The target is a DUF5655 domain-containing protein from Spirochaetales.

Target sequence: MTLEHFFQDFPQSFSLFTAVEEALKALGPSTMKVTKSQIAYHYGKPFAYVWVPARYQRGITAPLVISIPLSYRDGTVRWKEVYQVRNHVIMHHKELWSSEDLAQTLLELLQTTYQALRKGRA

Starting antibody Fv, with heavy (HC) and light (LC) chains each numbered sequentially: VH: QVQLVQSGAEVKKPGASVKVSCKASGYTFTRAHMHWVRQAPGQGLEWIGYIYPKYGIAYYNQKFKNRVTMTRDTSTSTAYMELSRLRSEDTAVYYCARHDVGVGKLHNAMDIWGQGTTLTVSS VL: DIQMTQSPSSLSASVGDRVTITCKASQSVSTGGRNYLNWYQQKPGKAPKLLIYAASRLASGVPSRFSGSGSGTDFTLTISPVQAEDFATYYCQQFYKTPYTFGAGTKLELK

Folding the sequences together gives this model.
């Protein structure tokens, strides 16, 4: 699925995604995979997911959610929701209403997570 | 500094097409959206659509569905709007306008505008 | 589509006056604590110029005599004191849902 098709009915979410993509690309090389339900960023393993909650939820929703799989519960970022998906995978969801929601604590967490993946592949 | 320079005035007959250009300078063309807005003589402003130059992805006002195409050339930092099957009511000034979507500051506004391109559609 | 209604359609003022222009949206243009409402100034023969974004934030280089307020469906642009260069047409615009619609404009004329 193309990026254009993924955001076809969500132009406001696409506008915000451009800021999110720049922040994720600033971490270093990665592979972006677009499915019908989400956009996943990989460096060997997935480290961030971006999706449109309006596709699945009624009422008032954020334009985007970023979801980060971690092996632990993070306390540094103000998450909308944190839950364990399976052993050693705890999904952390943050609503993104504007690029200002890409707070320094979130960017630092992404940098730390990405650097750990990079060292594991080097 | 930041500047949007549009192509010159156009006179067209009904049924023809027009392609208006908007050359950007003073900022990173691929890090902002480009909107197109028109204004008929003595009338208000009407949003036509926008393009994201990095990927060439565009969104159109449904009113112009199937008549408008937005494209860009990133090597020349130029956005284009083509309007086909022209009618007399398409007579207007057409503006391009920048929507800065860079990391850290998403203003949700059109902060820099081109000078406008006058289109006259008459028989 | 979200209709934007401005009032008045025109008004006359003298230099030094305080003027207020209103803009009403047919549905809320505010969500998540954010207001998706902009104000633009347009002089004859010129392109629009951004004055206010997010209902109340001044654009770069815009004098503090311009201010904006409101939320939800009701928004106000205030100019105080009016100066000679402020005689122009003013447009509100919602930036909440496509198509991004403008008000019909308010013409501010010298009395």

All structures and binding changes here are a model's predictions, not measurements.

## Variant 1: HC I57F

Q: HC Ile57, in CDR-H2, rests against target Glu4 and Phe14. Is the antibody predicted to bind worse after I57F?

A: Yes, it is predicted to bind worse than the starting design. The model cannot place this variant reliably, so its contacts are unknown. The larger ring may not fit where isoleucine does.

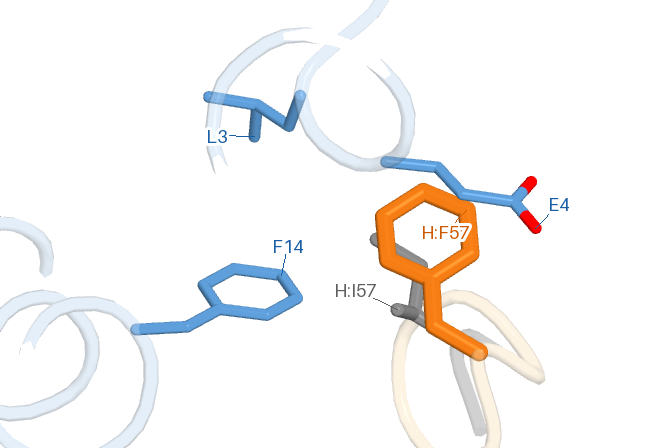
HC I57F, with the old side chain in gray, the new one in orange, and target Leu3, Glu4 and Phe14 in blue. The close-ups each come from a single predicted structure, whose polar contacts are dashed; the description keeps to bonds found in a majority of the models.

## Variant 2: HC Y59S

Q: HC Tyr59, also in CDR-H2, lies against target Phe7, Gln8, Pro11 and Phe14 and hydrogen-bonds to the Phe7 backbone. How does Y59S alter the interaction?

A: The predicted interaction is diminished, and no dependable binding geometry emerges. Serine keeps a hydroxyl but is probably too small to cover this largely nonpolar patch.

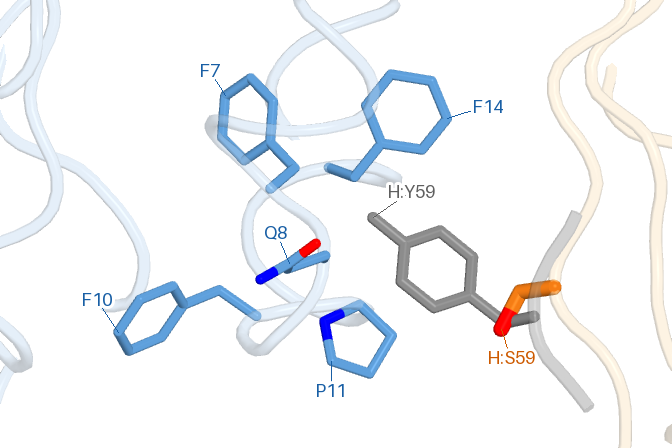
HC Y59S beside target Phe7, Gln8, Pro11 and Phe14.

## Variant 3: HC R31N + HC L106T

Q: HC Arg31, in CDR-H1, forms a salt bridge with target Glu22, and the backbone of HC Leu106, in CDR-H3, hydrogen-bonds to target Ser99. Can R31N + L106T out-bind the starting design?

A: No, it is predicted to fall short, and the starting design stays. The modelled complex is too uncertain to read. Losing the salt bridge is a plausible cause, but either change could be responsible.

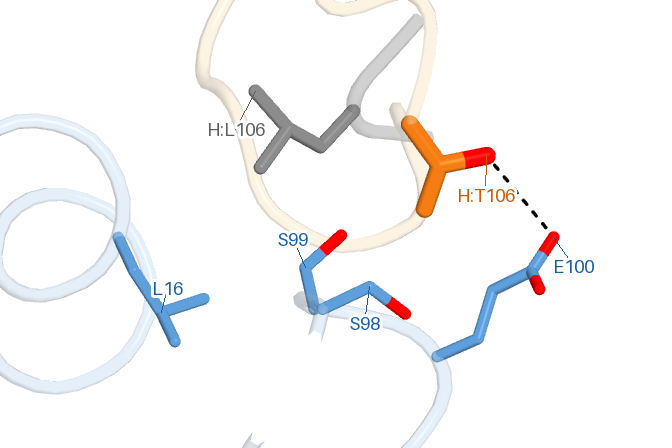
HC L106T near target Leu16, Ser98, Ser99 and Glu100.

## Variant 4: HC D100L

Q: HC Asp100, in CDR-H3, has no consistent contact with the target. Does D100L give a stronger binder, a weaker binder or no change?

A: A far stronger predicted binder, which becomes the best design so far. Leucine makes no consistent contact either, but its surroundings shift. HC Val101 now meets target Ala19, HC Tyr50 meets target Phe14, and HC His33 takes over from Tyr50 in hydrogen-bonding to target Ser15. The backbone of LC Tyr96 loses its bond to target Gln12. The effect appears indirect: replacing a charge with a nonpolar side chain may help the loop settle.

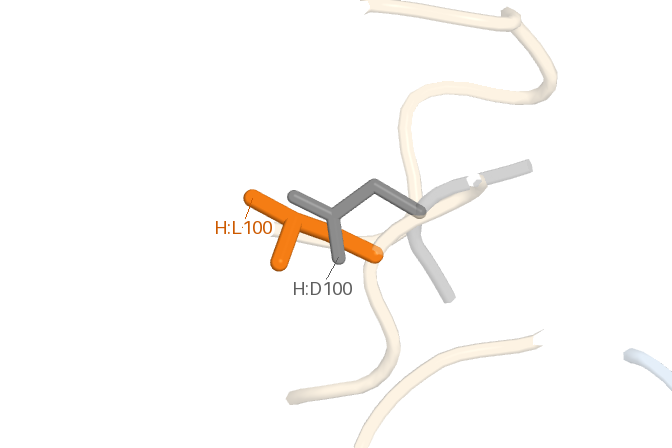
HC D100L, with no target residue close enough to draw.

## Variant 5: HC Y55F + HC L106F

Q: HC Tyr55, in CDR-H2, touches target Leu3 and Glu21 and hydrogen-bonds to the latter, while HC Leu106 now lacks a steady partner. Does Y55F + L106F bind worse than the best design so far?

A: No, predicted binding is about the same, and neither change is kept. HC Phe55 loses the hydrogen bond but adds contact with target Phe14. HC Phe106 lies against target Ser98 and Glu100, and the CDR-H3 backbone gains bonds to target Ser99 and Glu100. Gains may offset the loss, or both may matter little.

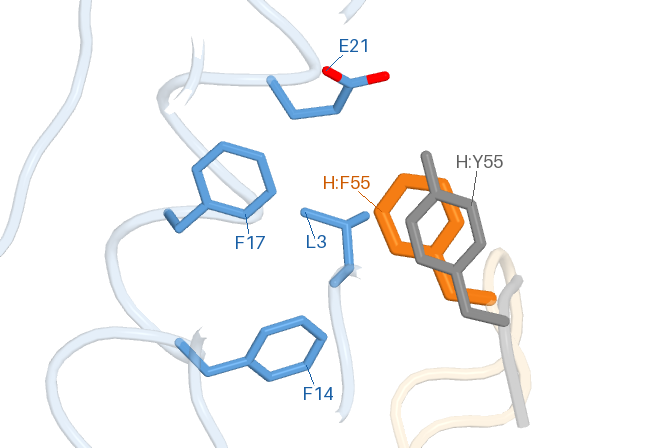
HC Y55F among target Leu3, Phe14, Phe17 and Glu21.

## Variant 6: HC H99K + LC G32K

Q: HC His99, in CDR-H3, only grazes target Ser15, as LC Gly32, in CDR-L1, does target Trp97. What does putting lysine at both positions do to the interaction?

A: The predicted interaction is enhanced, and both changes carry forward. HC Lys99 still hardly reaches target Ser15, whereas LC Lys32 leans on target Trp97. LC Arg34 gains contact with target Ser98 and the HC Lys105 backbone bonds to target Ser99, though HC His33 loses its bond to Ser15. Giving the tryptophan ring a side chain to rest against may help, but neither change is tested alone.

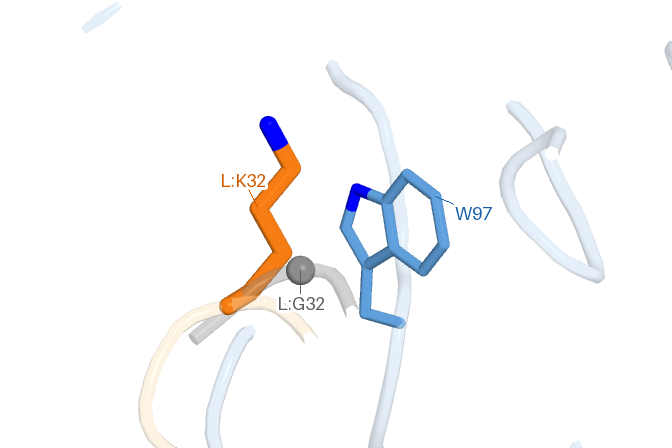
LC G32K next to target Trp97.

## Variant 7: HC H33F

Q: HC His33, in CDR-H1, touches target Ser15 and hydrogen-bonds to target Thr18. Can H33F out-bind the best design so far?

A: No, it ties in the prediction and is set aside. The new ring contacts target Phe14, Ser15 and Thr18 without the hydrogen bond. HC Tyr50 gains contact with target Pro11, while HC Tyr59 lets go of target Phe14 and the Phe7 backbone. Packing seems to be redistributed with no net gain.

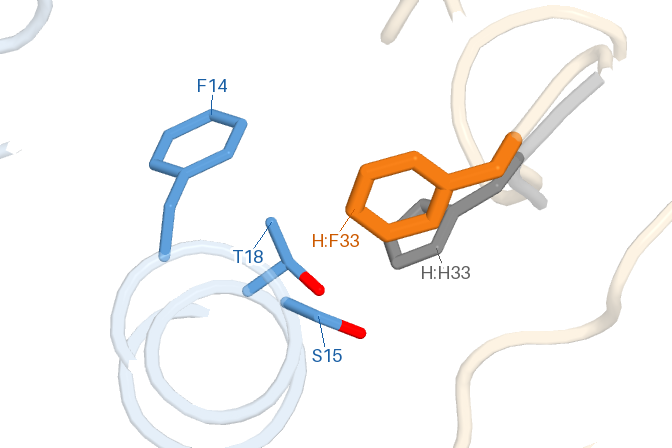
HC H33F facing target Phe14, Ser15 and Thr18.

## Variant 8: HC N108D

Q: HC Asn108, in CDR-H3, makes no lasting contact with the target. Where does N108D belong: stronger binder, weaker binder or no change?

A: No change in predicted binding, so asparagine stays. Aspartate finds no steady target partner either, which may explain why its charge makes little difference.

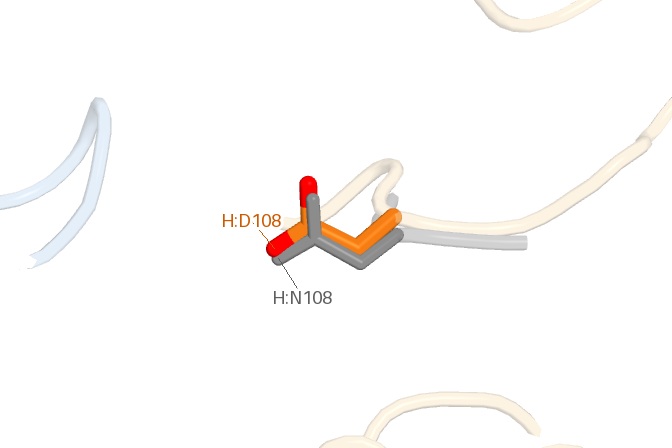
HC N108D, with no target residue near enough to show.

## Variant 9: HC G102V

Q: HC Gly102, in CDR-H3, hydrogen-bonds through its backbone to target Ser99. Is the antibody a worse binder after G102V?

A: No, it is predicted to bind better and becomes the best design so far. Valine keeps the backbone bond. Another bond to target Ser99 moves from the backbone of HC Lys105 to that of HC Gly104. HC Lys54 gains a salt bridge with target Glu22, and LC Arg34 loses its hydrogen bond to target Ser98. Valine allows less backbone freedom than glycine, so it may hold the loop in a useful shape.

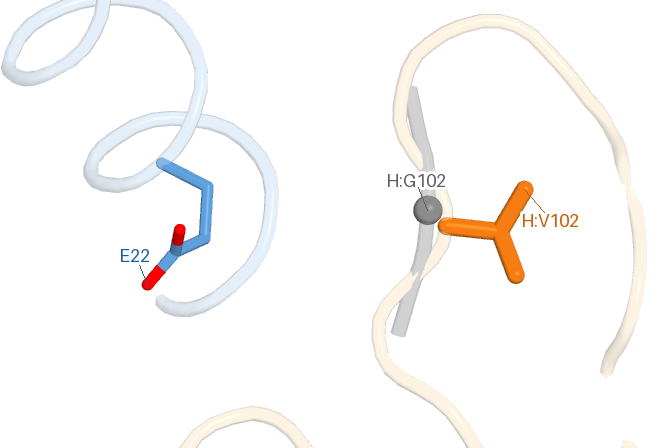
HC G102V near target Glu22.

## Variant 10: HC Y50R + HC I57V

Q: In CDR-H2, HC Tyr50 hydrogen-bonds to the target Pro11 backbone and touches target Phe14, while HC Ile57 contacts target Leu3, Glu4 and Phe14. How does Y50R + I57V affect the interaction?

A: It leaves the predicted interaction essentially unaltered and is not adopted. HC Arg50 trades the tyrosine's contacts for a hydrogen bond to target Ser15, and HC Val57 loses only Leu3. HC His33 shifts from target Ser15 onto Phe14, perhaps compensating for the missing ring.

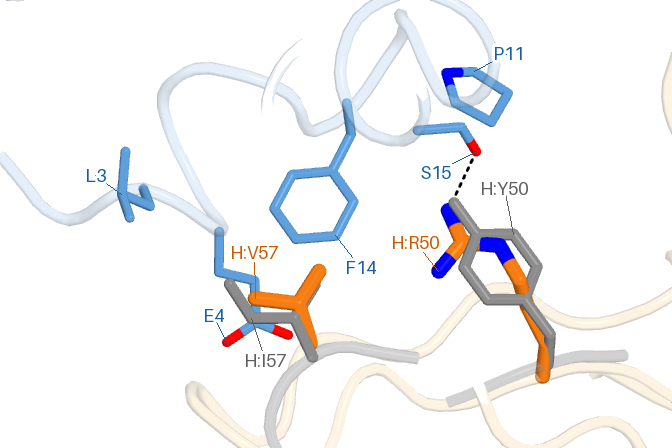
HC Y50R + HC I57V with target Leu3, Glu4, Pro11, Phe14 and Ser15.

## Variant 11: HC G104T + HC K105V

Q: In CDR-H3, the HC Gly104 backbone hydrogen-bonds to target Ser99, and HC Lys105 just brushes target Ser99 and Glu100. Can G104T + K105V out-bind the best design so far?

A: No, it is predicted to fall far short and is dropped. Neither new residue holds a target contact, so Gly104's bonds are gone. Adjacent beta-branched residues may prevent a turn that glycine permits, although losing lysine's charge could also contribute.

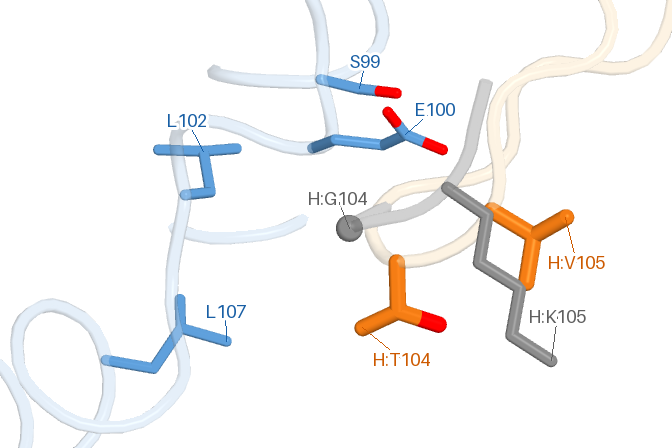
HC G104T + HC K105V near target Ser99, Glu100, Leu102 and Leu107.

## Variant 12: HC K54E

Q: HC Lys54, in CDR-H2, forms salt bridges with target Glu21 and Glu22. Does reversing its charge with K54E mean stronger binding, weaker binding or no change?

A: No change is predicted, and lysine remains. Glutamate pairs with target Lys25 instead, and HC Tyr55 also hydrogen-bonds to that lysine. This stretch of the target offers both charges, which likely lets either side chain find a partner.

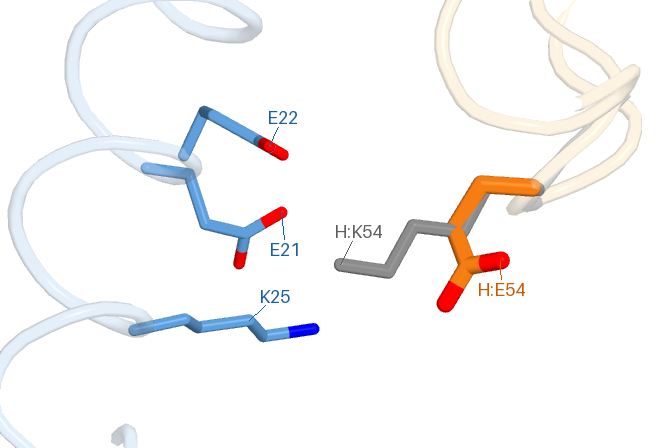
HC K54E opposite target Glu21, Glu22 and Lys25.

## Variant 13: LC K32Q + LC Y36F

Q: In CDR-L1, LC Lys32 rests on target Trp97, and LC Tyr36 skims target Trp97 and Ser98. Does K32Q + Y36F make binding worse?

A: No, computed binding is about the same, and the pair is not kept. Both new residues preserve the old contacts, suggesting that neither the charge nor the hydroxyl is essential.

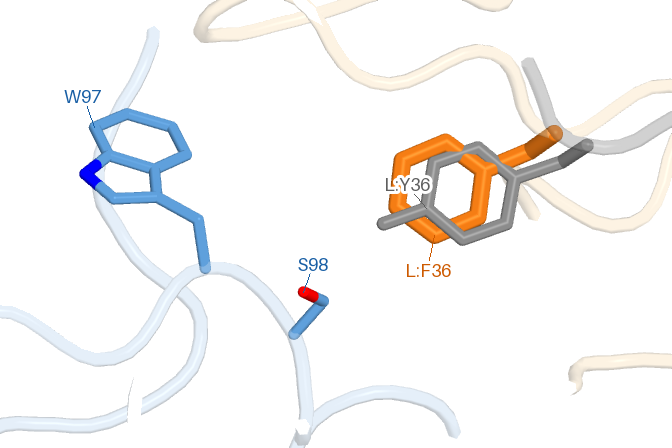
LC Y36F beside target Trp97 and Ser98.

## Variant 14: LC K32D

Q: LC Lys32 still lies against target Trp97. How does making it acidic with K32D alter the interaction?

A: The modelled interaction is about the same, so lysine stays. Aspartate still touches Trp97 despite sitting near the like charge of target Asp101. As with glutamine, charge seems to matter little here.

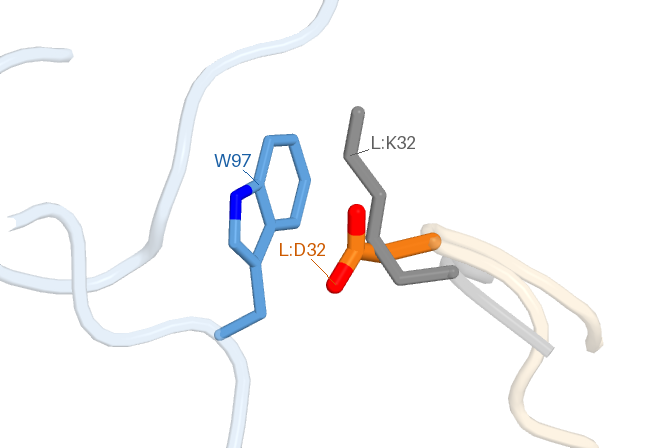
LC K32D alongside target Trp97.

## What the predictions favor

The best design overall carries HC H99K + HC D100L + HC G102V + LC G32K and is predicted to bind far better than the start, with a confidently modelled interface.

Final sequence: VH: QVQLVQSGAEVKKPGASVKVSCKASGYTFTRAHMHWVRQAPGQGLEWIGYIYPKYGIAYYNQKFKNRVTMTRDTSTSTAYMELSRLRSEDTAVYYCARKLVVVGKLHNAMDIWGQGTTLTVSS VL: DIQMTQSPSSLSASVGDRVTITCKASQSVSTKGRNYLNWYQQKPGKAPKLLIYAASRLASGVPSRFSGSGSGTDFTLTISPVQAEDFATYYCQQFYKTPYTFGAGTKLELK

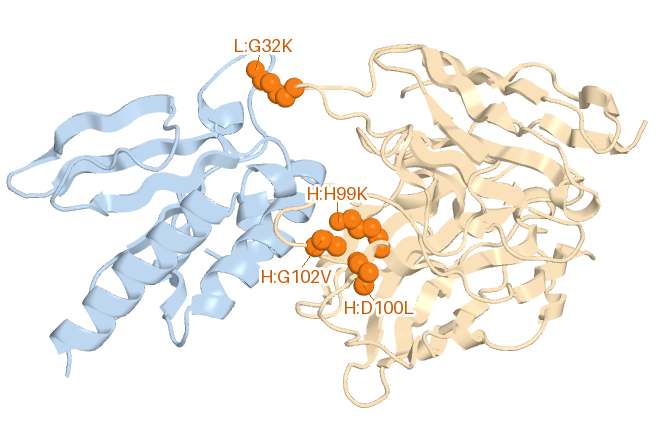
The final complex, with the target in pale blue, the binder in pale orange and the changed side chains as orange spheres.

The predictions favor covering the patch around target Pro11 and Phe14 with CDR-H2, using tyrosine at HC 59 and a compact aliphatic side chain at HC 57. In CDR-H3, they favor leucine at HC 100 and valine at HC 102, probably for loop shape. That loop sets HC Val103 against target Ala23, Leu102 and Leu107, and bonds to target Ser99 through the backbones of HC Val102 and Gly104.

Basic residues meet the target's acids: HC Arg31 pairs with Glu22, LC Arg34 with Glu100 and Asp101, and LC Arg57 with Glu100, though none is tested alone. Either charge is tolerated at HC 54, and at LC 32, where a side chain reaches target Trp97.

The predictions argue against phenylalanine at HC 57, serine at HC 59, the HC pair R31N + L106T and, above all, the HC pair G104T + K105V, which loses backbone bonds to target Ser99.